# Design review: an antibody Fv against a ferredoxin family protein

Target, a ferredoxin family protein: MKIYINEEFCSGCGICIEFCPKKILIPSSSLSKKGVFPPMVNKIEECTECKICELYCSDFAIAVEGDNHE

Starting Fv, numbered sequentially along each chain: VH: EVQLVESGGGLVKPGGSLRLSCAASGFTFSNNLMNWVRQAPGKGLEWVGRILGRGKSAPTDYAAPVKGRFTISRDDSKNTLYLQMNSLKSEDTAVYYCTTNIWNYRTGGTPYYWGQGTLVTVSS VL: QSVLTQPPSVSGAPGQRVTISCTGSSSNIGAGWNVYWYQQLPGTAPKLIIYGDDYRRSGVPDRFSASKSGPSASLAITGLQAEDEADYYCQSYEFDGILLTVFGTGTKVTVL

In silico complex, binder last:
């Protein structure tokens, strides 16, 4: 399971952090080039691949890739 | 200081239409998801719908009772949220609130801010 | 769509402790989403008092606290004061093709 975050696209709204039921995403500790705190991944092993974070990101800055790749 | 001010409420007959506005200030409006929540007189809070940040084509979600009749839109140049209400029913009588949740990096949470509300009465 | 169940009313004398339950399910609070608490004084808009399960909003007295366990949450008010007489609502989320915002049924707190 991987979650990809493009900090250059992220506007720092925090919606992906708020809407993650397993709290996989947490705020970064430092500012991005855009002057915001993007999400970073925590506890990836608890991710259920629900893709709610991807669905609700208006910036298209986050993508979820499952382990099912062959 | 975050401020949300609703307007446009009033009396309307069943089957009629009404457009509500919510003027926002004190935060970056274009980044933020906005909600409409309503409260019928003497009743509890009911979520109406939301609109995501960014652009005129921002995605929207609606509660089942209003889907197909209500439309949420936003004008980021005016910092204004709208609720277009069509085919109004007596069940739509309520105070309508706009709300936003603004991420607070210091606490890691997302506190909600509310306007004062505007009353819509649907009655013959 | 699910609702979060709260007792219709609770009461206490000044200085006492009251608790308000907020019972959800595995589809909402039990799935892990944050719980919010609102105070609504008569004739006013709701005011956020607790967010992120247990964080007090700035300016809210520390006699307000909240907790979450499984599909349920609880708000506690200690040192009950006359000004605490209000309606209280919990709030969380539930996913059903879209992310729904779900509110509790509301609890009236009466100070005796």
């Amino acid at each position: 399971m991987k979650i990809y975050i493009n900090e250059e696209f992220c506007s720092g709204c925090g919606i992906c952090i708020e809407f993650c039921p397993k709290k996989i995403l947490i705020p970064s500790s430092s500012l991005s080039k855009k002057g915001v705190f993007p999400p970073m991944v925590n506890k990836i092993e608890e991710c259920t691949e629900c893709k709610i974070c991807e669905l609700y990101c208006s910036d298209f800055a986050i993508a979820v890739e499952g382990d099912n790749h062959e | 200081e975050v401020q949300l001010v609703e307007s446009g409420g009033g009396l309307v007959k069943p089957g009629g239409s009404l457009r509500l506005s919510c003027a926002a200030s004190g935060f970056t409006f274009s980044n933020n998801l906005m909600n409409w929540v309503r409260q019928a007189p003497g009743k509890g809070l009911e979520w109406v719908g939301r609109i995501l940040g960014r652009g005129k084509s921002a995605p929207t979600d609606y509660a089942a009772p209003v889907k197909g009749r209500f439309t949420i839109s936003r004008d980021d140049s005016k910092n204004t949220l709208y609720l277009q209400m069509n085919s109004l029913k007596s069940e739509d009588t309520a105070v309508y609130y706009c709300t936003t949740n603004i991420w607070n990096y210091r606490t890691g949470g997302t506190p909600y801010y509310w306007g004062q509300g505007t009353l819509v009465t649907v009655s013959s | 769509q699910s609702v979060l169940t709260q007792p219709p009313s609770v009461s206490g004398a000044p200085g006492q402790r009251v608790t308000i339950s907020c019972t959800g399910s595995s589809s909402n609070i039990g799935a892990g989403w944050n719980v919010y608490w609102y105070q609504q004084l008569p004739g006013t808009a709701p005011k956020l008092i607790i967010y992120g399960d247990d964080y007090r909003r700035s300016g809210v007295p520390d006699r307000f606290s909240a907790s979450k366990s499984g599909p349920s949450a609880s708000l506690a008010i200690t040192g009950l004061q006359a000004e605490d007489e209000a309606d209280y609502y919990c709030q969380s989320y539930e996913f059903d093709g879209i992310l729904l915002t779900v509110f509790g049924t509301g609890t009236k707190v009466t100070v005796l």

All structures and binding outcomes here were computed, and none was measured.

## 1. Heavy-chain R50Y

Modeling suggested that heavy-chain R50Y cost the binder affinity. The CDR-H2 arginine had only grazed target F19 and Y56. Tyrosine packed against Y56 and hydrogen-bonded to it, but heavy-chain D61 lost its own packing there, so the new ring may have displaced an existing partner. The starting design remained the incumbent.

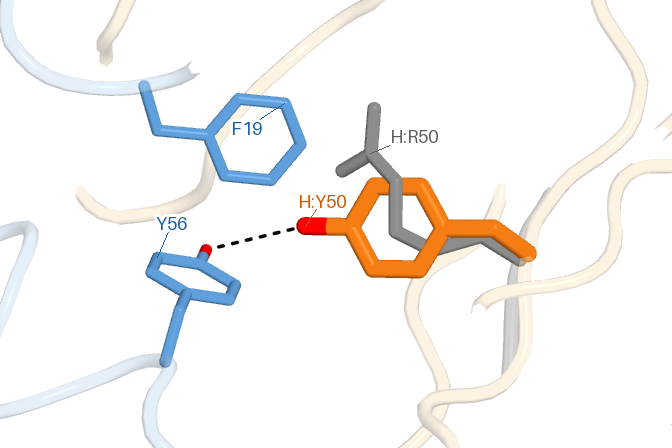
Heavy-chain R50Y beside target F19 and Y56, with the old side chain gray, the new one orange and target residues blue. In every panel, a dashed line is a polar contact in that particular model; the text follows the consensus of the predictions, so the two can differ.

## 2. Light-chain W33L/Y36R

With light-chain W33L/Y36R in place, predicted binding was weaker. In CDR-L1, W33 had covered target F19, P21 and I52 and hydrogen-bonded to the F19 backbone; leucine reached only P21. R36 replaced tyrosine's hydrogen bond to target E18 with a salt bridge. That pairing and new backbone bonds elsewhere apparently did not offset the lost aromatic surface, though neither mutation was tested alone. Both were dropped.

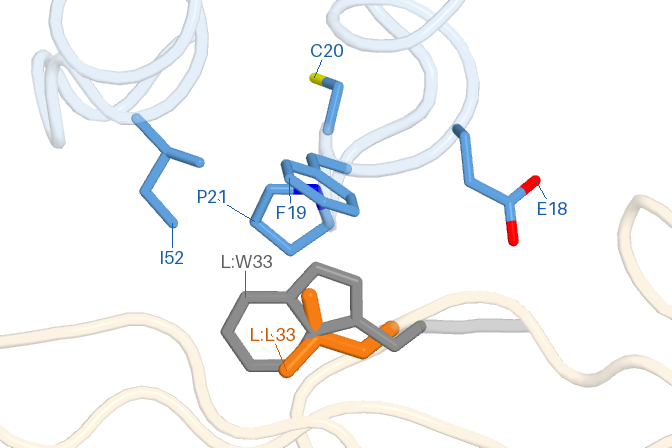
Light-chain W33L near target E18, F19, P21 and I52.

## 3. Light-chain N34P

The modeled effect of light-chain N34P was detrimental, and the incumbent stood. Asparagine had hydrogen-bonded to target E18 and K23, whereas proline merely brushed E18. An amide can serve an acid and a base at once, and losing that ability probably mattered, although proline may also have strained CDR-L1.

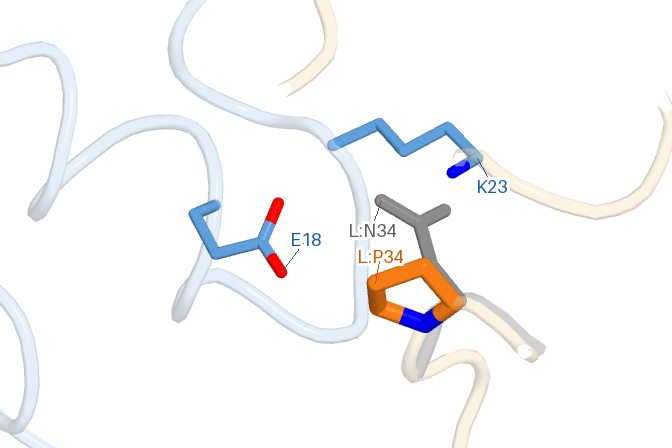
Light-chain N34P with target E18 and K23.

## 4. Heavy-chain W103F

Upon heavy-chain W103F, the binder gained predicted affinity, and this design became the incumbent. The CDR-H3 tryptophan had rested against target G14, I17, P27 and F37. Phenylalanine gave up F37, kept the rest and reached C13, while heavy-chain R54 eased away from target S58. The smaller ring may have sat more snugly over the exposed backbone at C13 and G14.

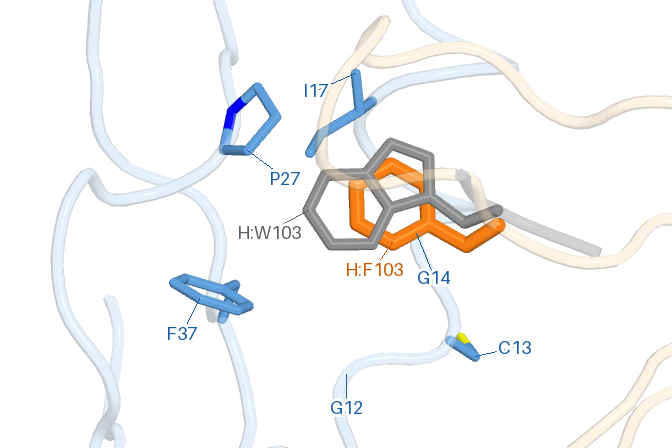
Heavy-chain W103F among target C13, G14, I17, P27 and F37.

## 5. Heavy-chain K56T

With heavy-chain K56T, the binder was expected to bind about as well as before. Neither residue made a lasting target contact from this CDR-H2 position, so removing the charge probably mattered little. The incumbent was kept.

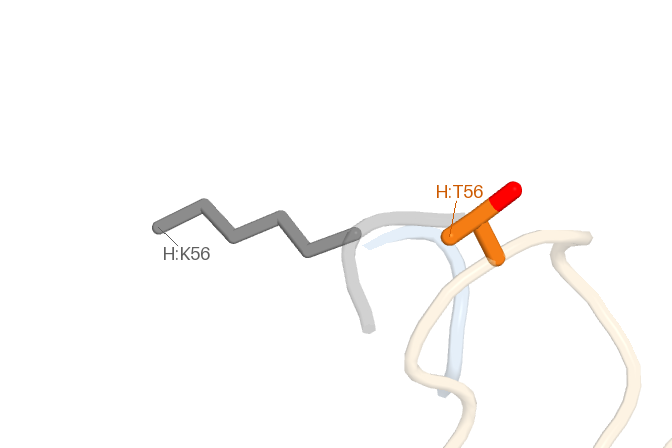
Heavy-chain K56T, with the old binder overlaid on the new pose and no target residue close enough to draw.

## 6. Heavy-chain R54L/Y105L and light-chain L99A

Together, heavy-chain R54L/Y105L and light-chain L99A lowered predicted affinity and were discarded. L54 stayed loosely near target S58 but lost arginine's faint contact with D59. L105 still met target F37, and A99 in CDR-L3 still met F19 and Y56, keeping its backbone bond to Y56. Elsewhere, heavy-chain G53 lost its backbone bond to target S58. That loss, or thinner packing from smaller side chains, could have been responsible.

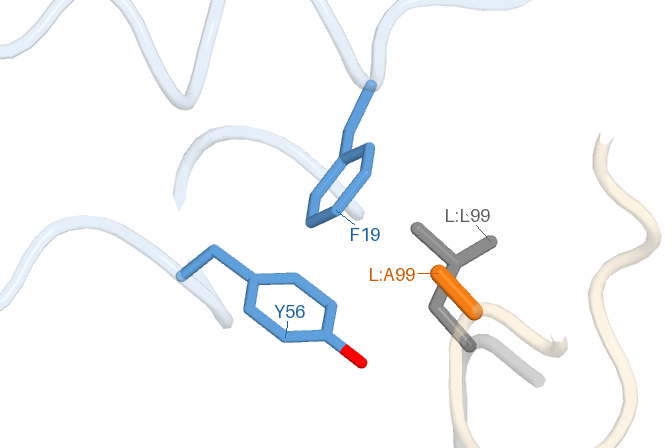
Light-chain L99A against target F19 and Y56.

## 7. Heavy-chain F103L and light-chain Y36A/F95I

Modeling suggested that, upon heavy-chain F103L and light-chain Y36A/F95I, the binder lost affinity. L103 retained only target C13, A36 abandoned E18, and I95 kept I52 but not L55. The pose shifted, and light-chain N34 also lost its bond to E18. Removing these rings together probably loosened the fit, but their separate shares were unresolved. The incumbent stayed.

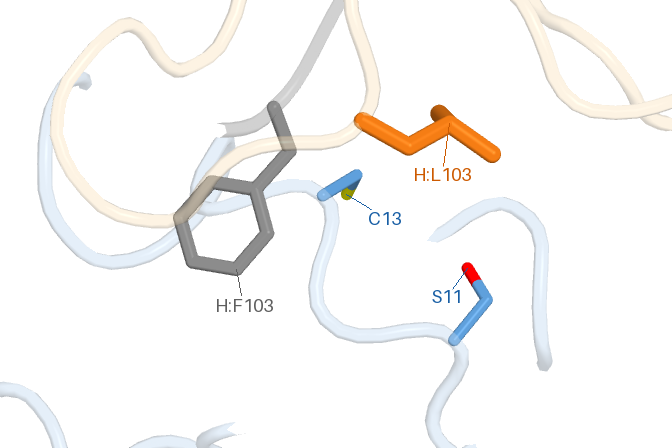
Heavy-chain F103L near target S11 and C13, with the old binder overlaid on the new pose.

## 8. Heavy-chain G53L and light-chain W33F

With heavy-chain G53L and light-chain W33F in place, predicted binding improved, and both were carried forward. G53 had offered only a backbone bond to target S58. Leucine kept it and added packing against C13, I15 and S58, while heavy-chain N31 and R54 gained hydrogen bonds to target S11.

F33 relinquished target F19 but held P21 and I52, the latter of which leucine had missed in round 2. Filling the space beside the glycine was an appealing explanation, but neither mutation could be credited alone.

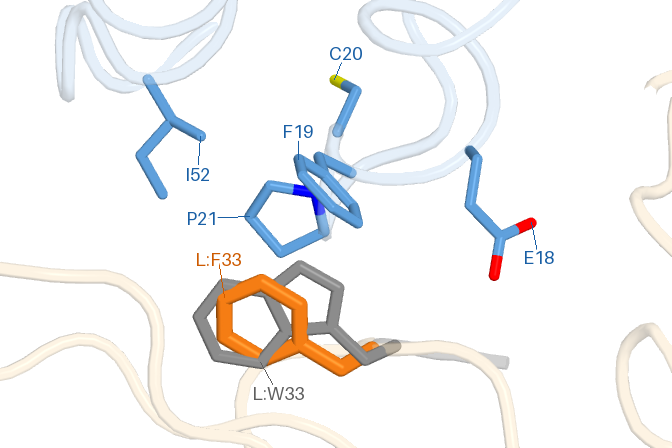
Light-chain W33F near target E18, F19, P21 and I52.

## 9. Heavy-chain R50E/G108L

The computed effect of heavy-chain R50E/G108L was neutral, leaving the incumbent in place. Glutamate skimmed target F19 and Y56 much as arginine had, suggesting that round 1 reflected tyrosine's shape more than the lost positive charge. L108 in CDR-H3 made firmer contact with target P27 than glycine had. However, heavy-chain F103 lost target C13 and light-chain D53 lost a salt bridge to K23, so gains and losses may have canceled.

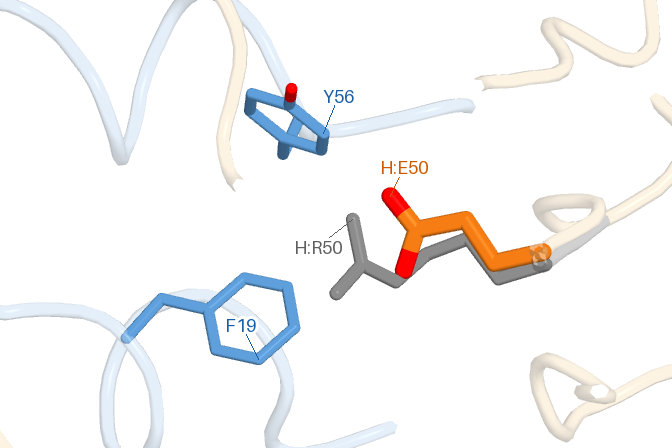
Heavy-chain R50E beside target F19 and Y56.

## 10. Heavy-chain P59S and light-chain G32Y

Heavy-chain P59S with light-chain G32Y reduced modeled affinity, and neither was kept. Position 59 stayed clear of the target. Y32 preserved glycine's backbone bond to target K23 and added packing against K22. The salt bridge from light-chain D53 to K23 disappeared, but it had also done so in round 9 without a net penalty, so the contacts did not explain the decline.

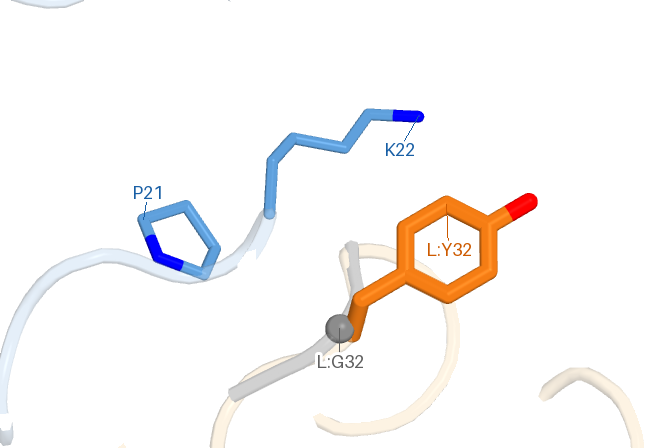
Light-chain G32Y beside target P21 and K22.

## 11. Heavy-chain P59I and light-chain N34D/F95S

With heavy-chain P59I and light-chain N34D/F95S, the binder was predicted to bind less well than the incumbent, which stayed. I59 newly reached target Y56. D34 formed a salt bridge with target K23 but lost the bonds to E18, which a carboxylate would tend to repel. S95 largely vacated target I52 and L55, and heavy-chain L53 lost C13 and I15. Any of these losses could have outweighed the new contacts.

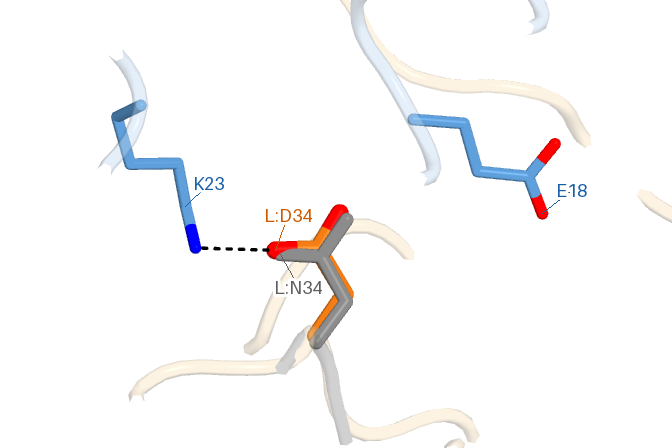
Light-chain N34D with target E18 and K23.

## 12. Light-chain A31F/I98V

Light-chain A31F/I98V made little difference to predicted binding and was not adopted. Where alanine had only approached target P21 and K22, F31 leaned on P21 and made a backbone bond to K22. V98, like isoleucine, hardly reached target Y56. Extra contact at this edge seemed to be worth little.

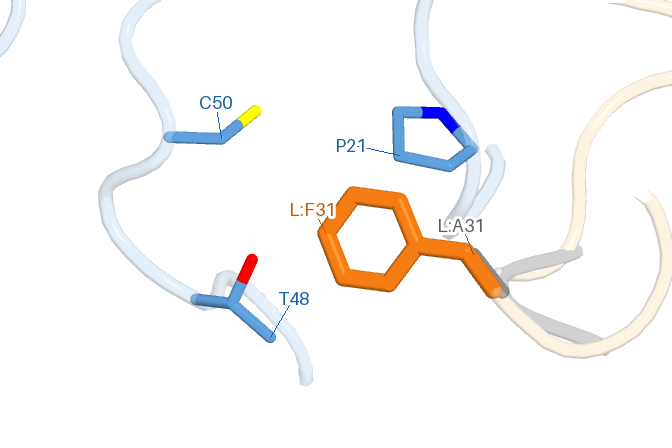
Light-chain A31F near target P21, T48 and C50.

## 13. Heavy-chain R54K

Modeling suggested that the binder retained its affinity upon heavy-chain R54K. Lysine reproduced arginine's hydrogen bond to target S11 and salt bridge to D59, so either long, basic side chain appeared to suffice. The incumbent kept arginine.

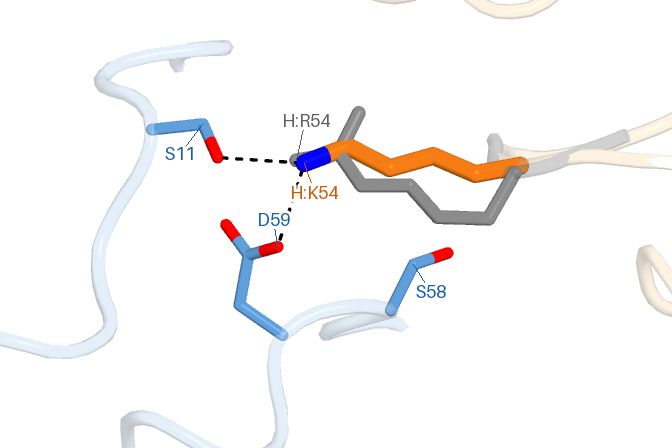
Heavy-chain R54K with target S11, S58 and D59.

## 14. Heavy-chain L52M/P111I and light-chain Y55N

With heavy-chain L52M/P111I and light-chain Y55N in place, computed binding was stronger, and all three entered the incumbent. L52 had rested against target Y56, and the longer, flexible methionine extended to I15 as well. Light-chain N34 lost its bond to the target E18 backbone. The other mutated positions had no persistent target contact before or after. M52 was thus the most direct explanation, though indirect effects of its companions could not be excluded.

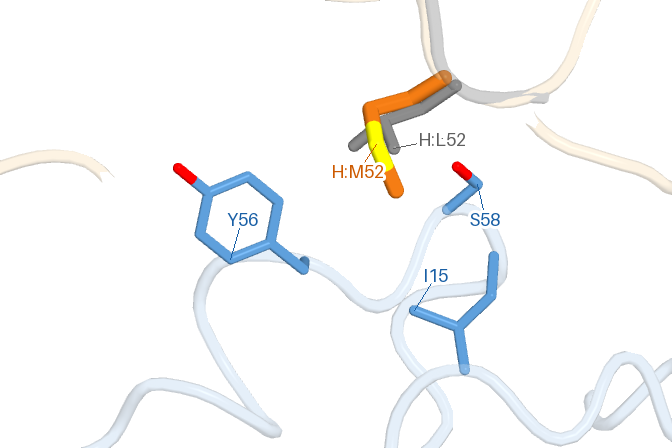
Heavy-chain L52M among target I15, Y56 and S58.

## 15. Light-chain F95M

The effect of light-chain F95M on predicted binding was neutral, and phenylalanine was retained. Methionine held target I52 but lost L55, while light-chain L99 picked up I52. A sizable hydrophobe without a ring evidently could serve here, perhaps with its neighbor compensating.

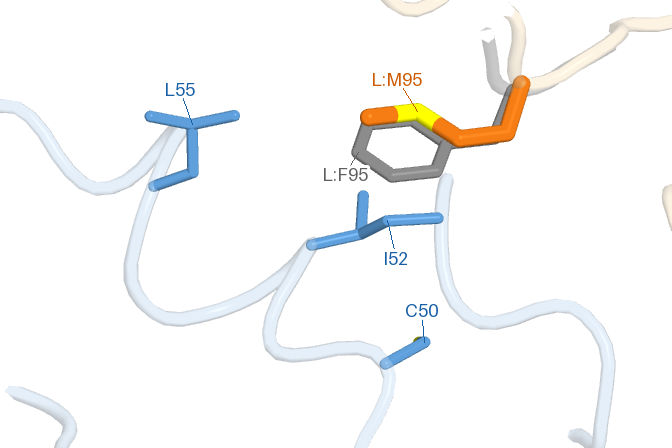
Light-chain F95M near target C50, I52 and L55.

## 16. Heavy-chain L33W

Upon heavy-chain L33W, the binder lost modeled affinity, and the mutation was rejected. Tryptophan kept the CDR-H1 leucine's contacts with target I15 and F19 and added Y56. No lost contact explained the result; the indole may have crowded an already filled site.

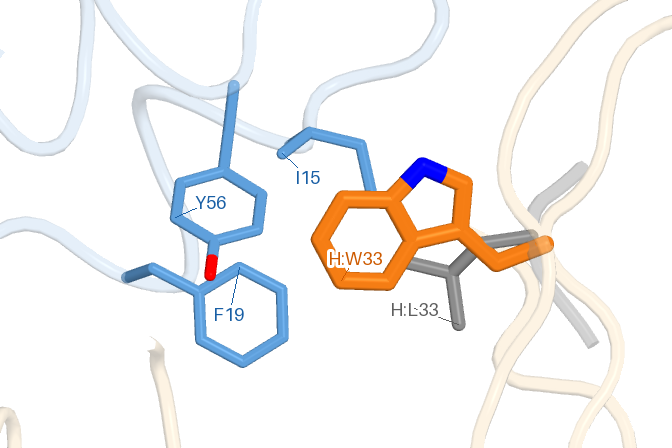
Heavy-chain L33W against target I15, F19 and Y56.

## The best design and what the target wants

The round 14 design was best overall, carrying heavy-chain L52M/G53L/W103F/P111I and light-chain W33F/Y55N. Its predicted binding was far better than the starting design's, and its interface was modeled with confidence.

Final sequence: VH: EVQLVESGGGLVKPGGSLRLSCAASGFTFSNNLMNWVRQAPGKGLEWVGRIMLRGKSAPTDYAAPVKGRFTISRDDSKNTLYLQMNSLKSEDTAVYYCTTNIFNYRTGGTIYYWGQGTLVTVSS VL: QSVLTQPPSVSGAPGQRVTISCTGSSSNIGAGFNVYWYQQLPGTAPKLIIYGDDNRRSGVPDRFSASKSGPSASLAITGLQAEDEADYYCQSYEFDGILLTVFGTGTKVTVL

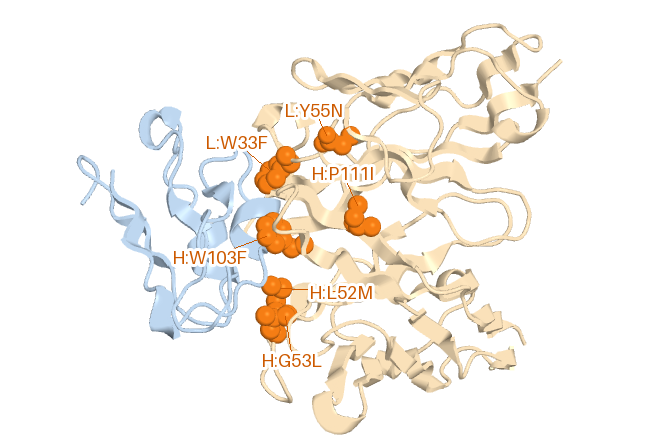
The final complex, with the target pale blue, the binder pale orange and side chains that differ from the start as orange spheres.

The predictions favored well-fitted hydrophobic cover. Heavy-chain L33, M52 and L53, with light-chain L99, spanned target C13, I15, F19 and Y56. Heavy-chain F103 suited the C13, G14, I17 and P27 patch better than tryptophan, with Y105 covering target F37. Around target P21, I52 and L55, the models favored an aromatic at light-chain 33 and phenylalanine or methionine at light-chain 95.

Among polar contacts, they favored neutral hydrogen-bond donors around target E18: light-chain N34, Y36 and Y93, and heavy-chain T110. The N34 amide also served target K23. Heavy-chain 54 accepted arginine or lysine opposite target S11 and D59, and heavy-chain D61 bonded to Y56.

The predictions disfavored tryptophan at heavy-chain 33, tyrosine at heavy-chain 50, proline at light-chain 34, and shrinking several interface side chains at once. Designs that traded the hydrogen bonds at light-chain 34 or 36 for salt bridges also fared worse, though always alongside other mutations.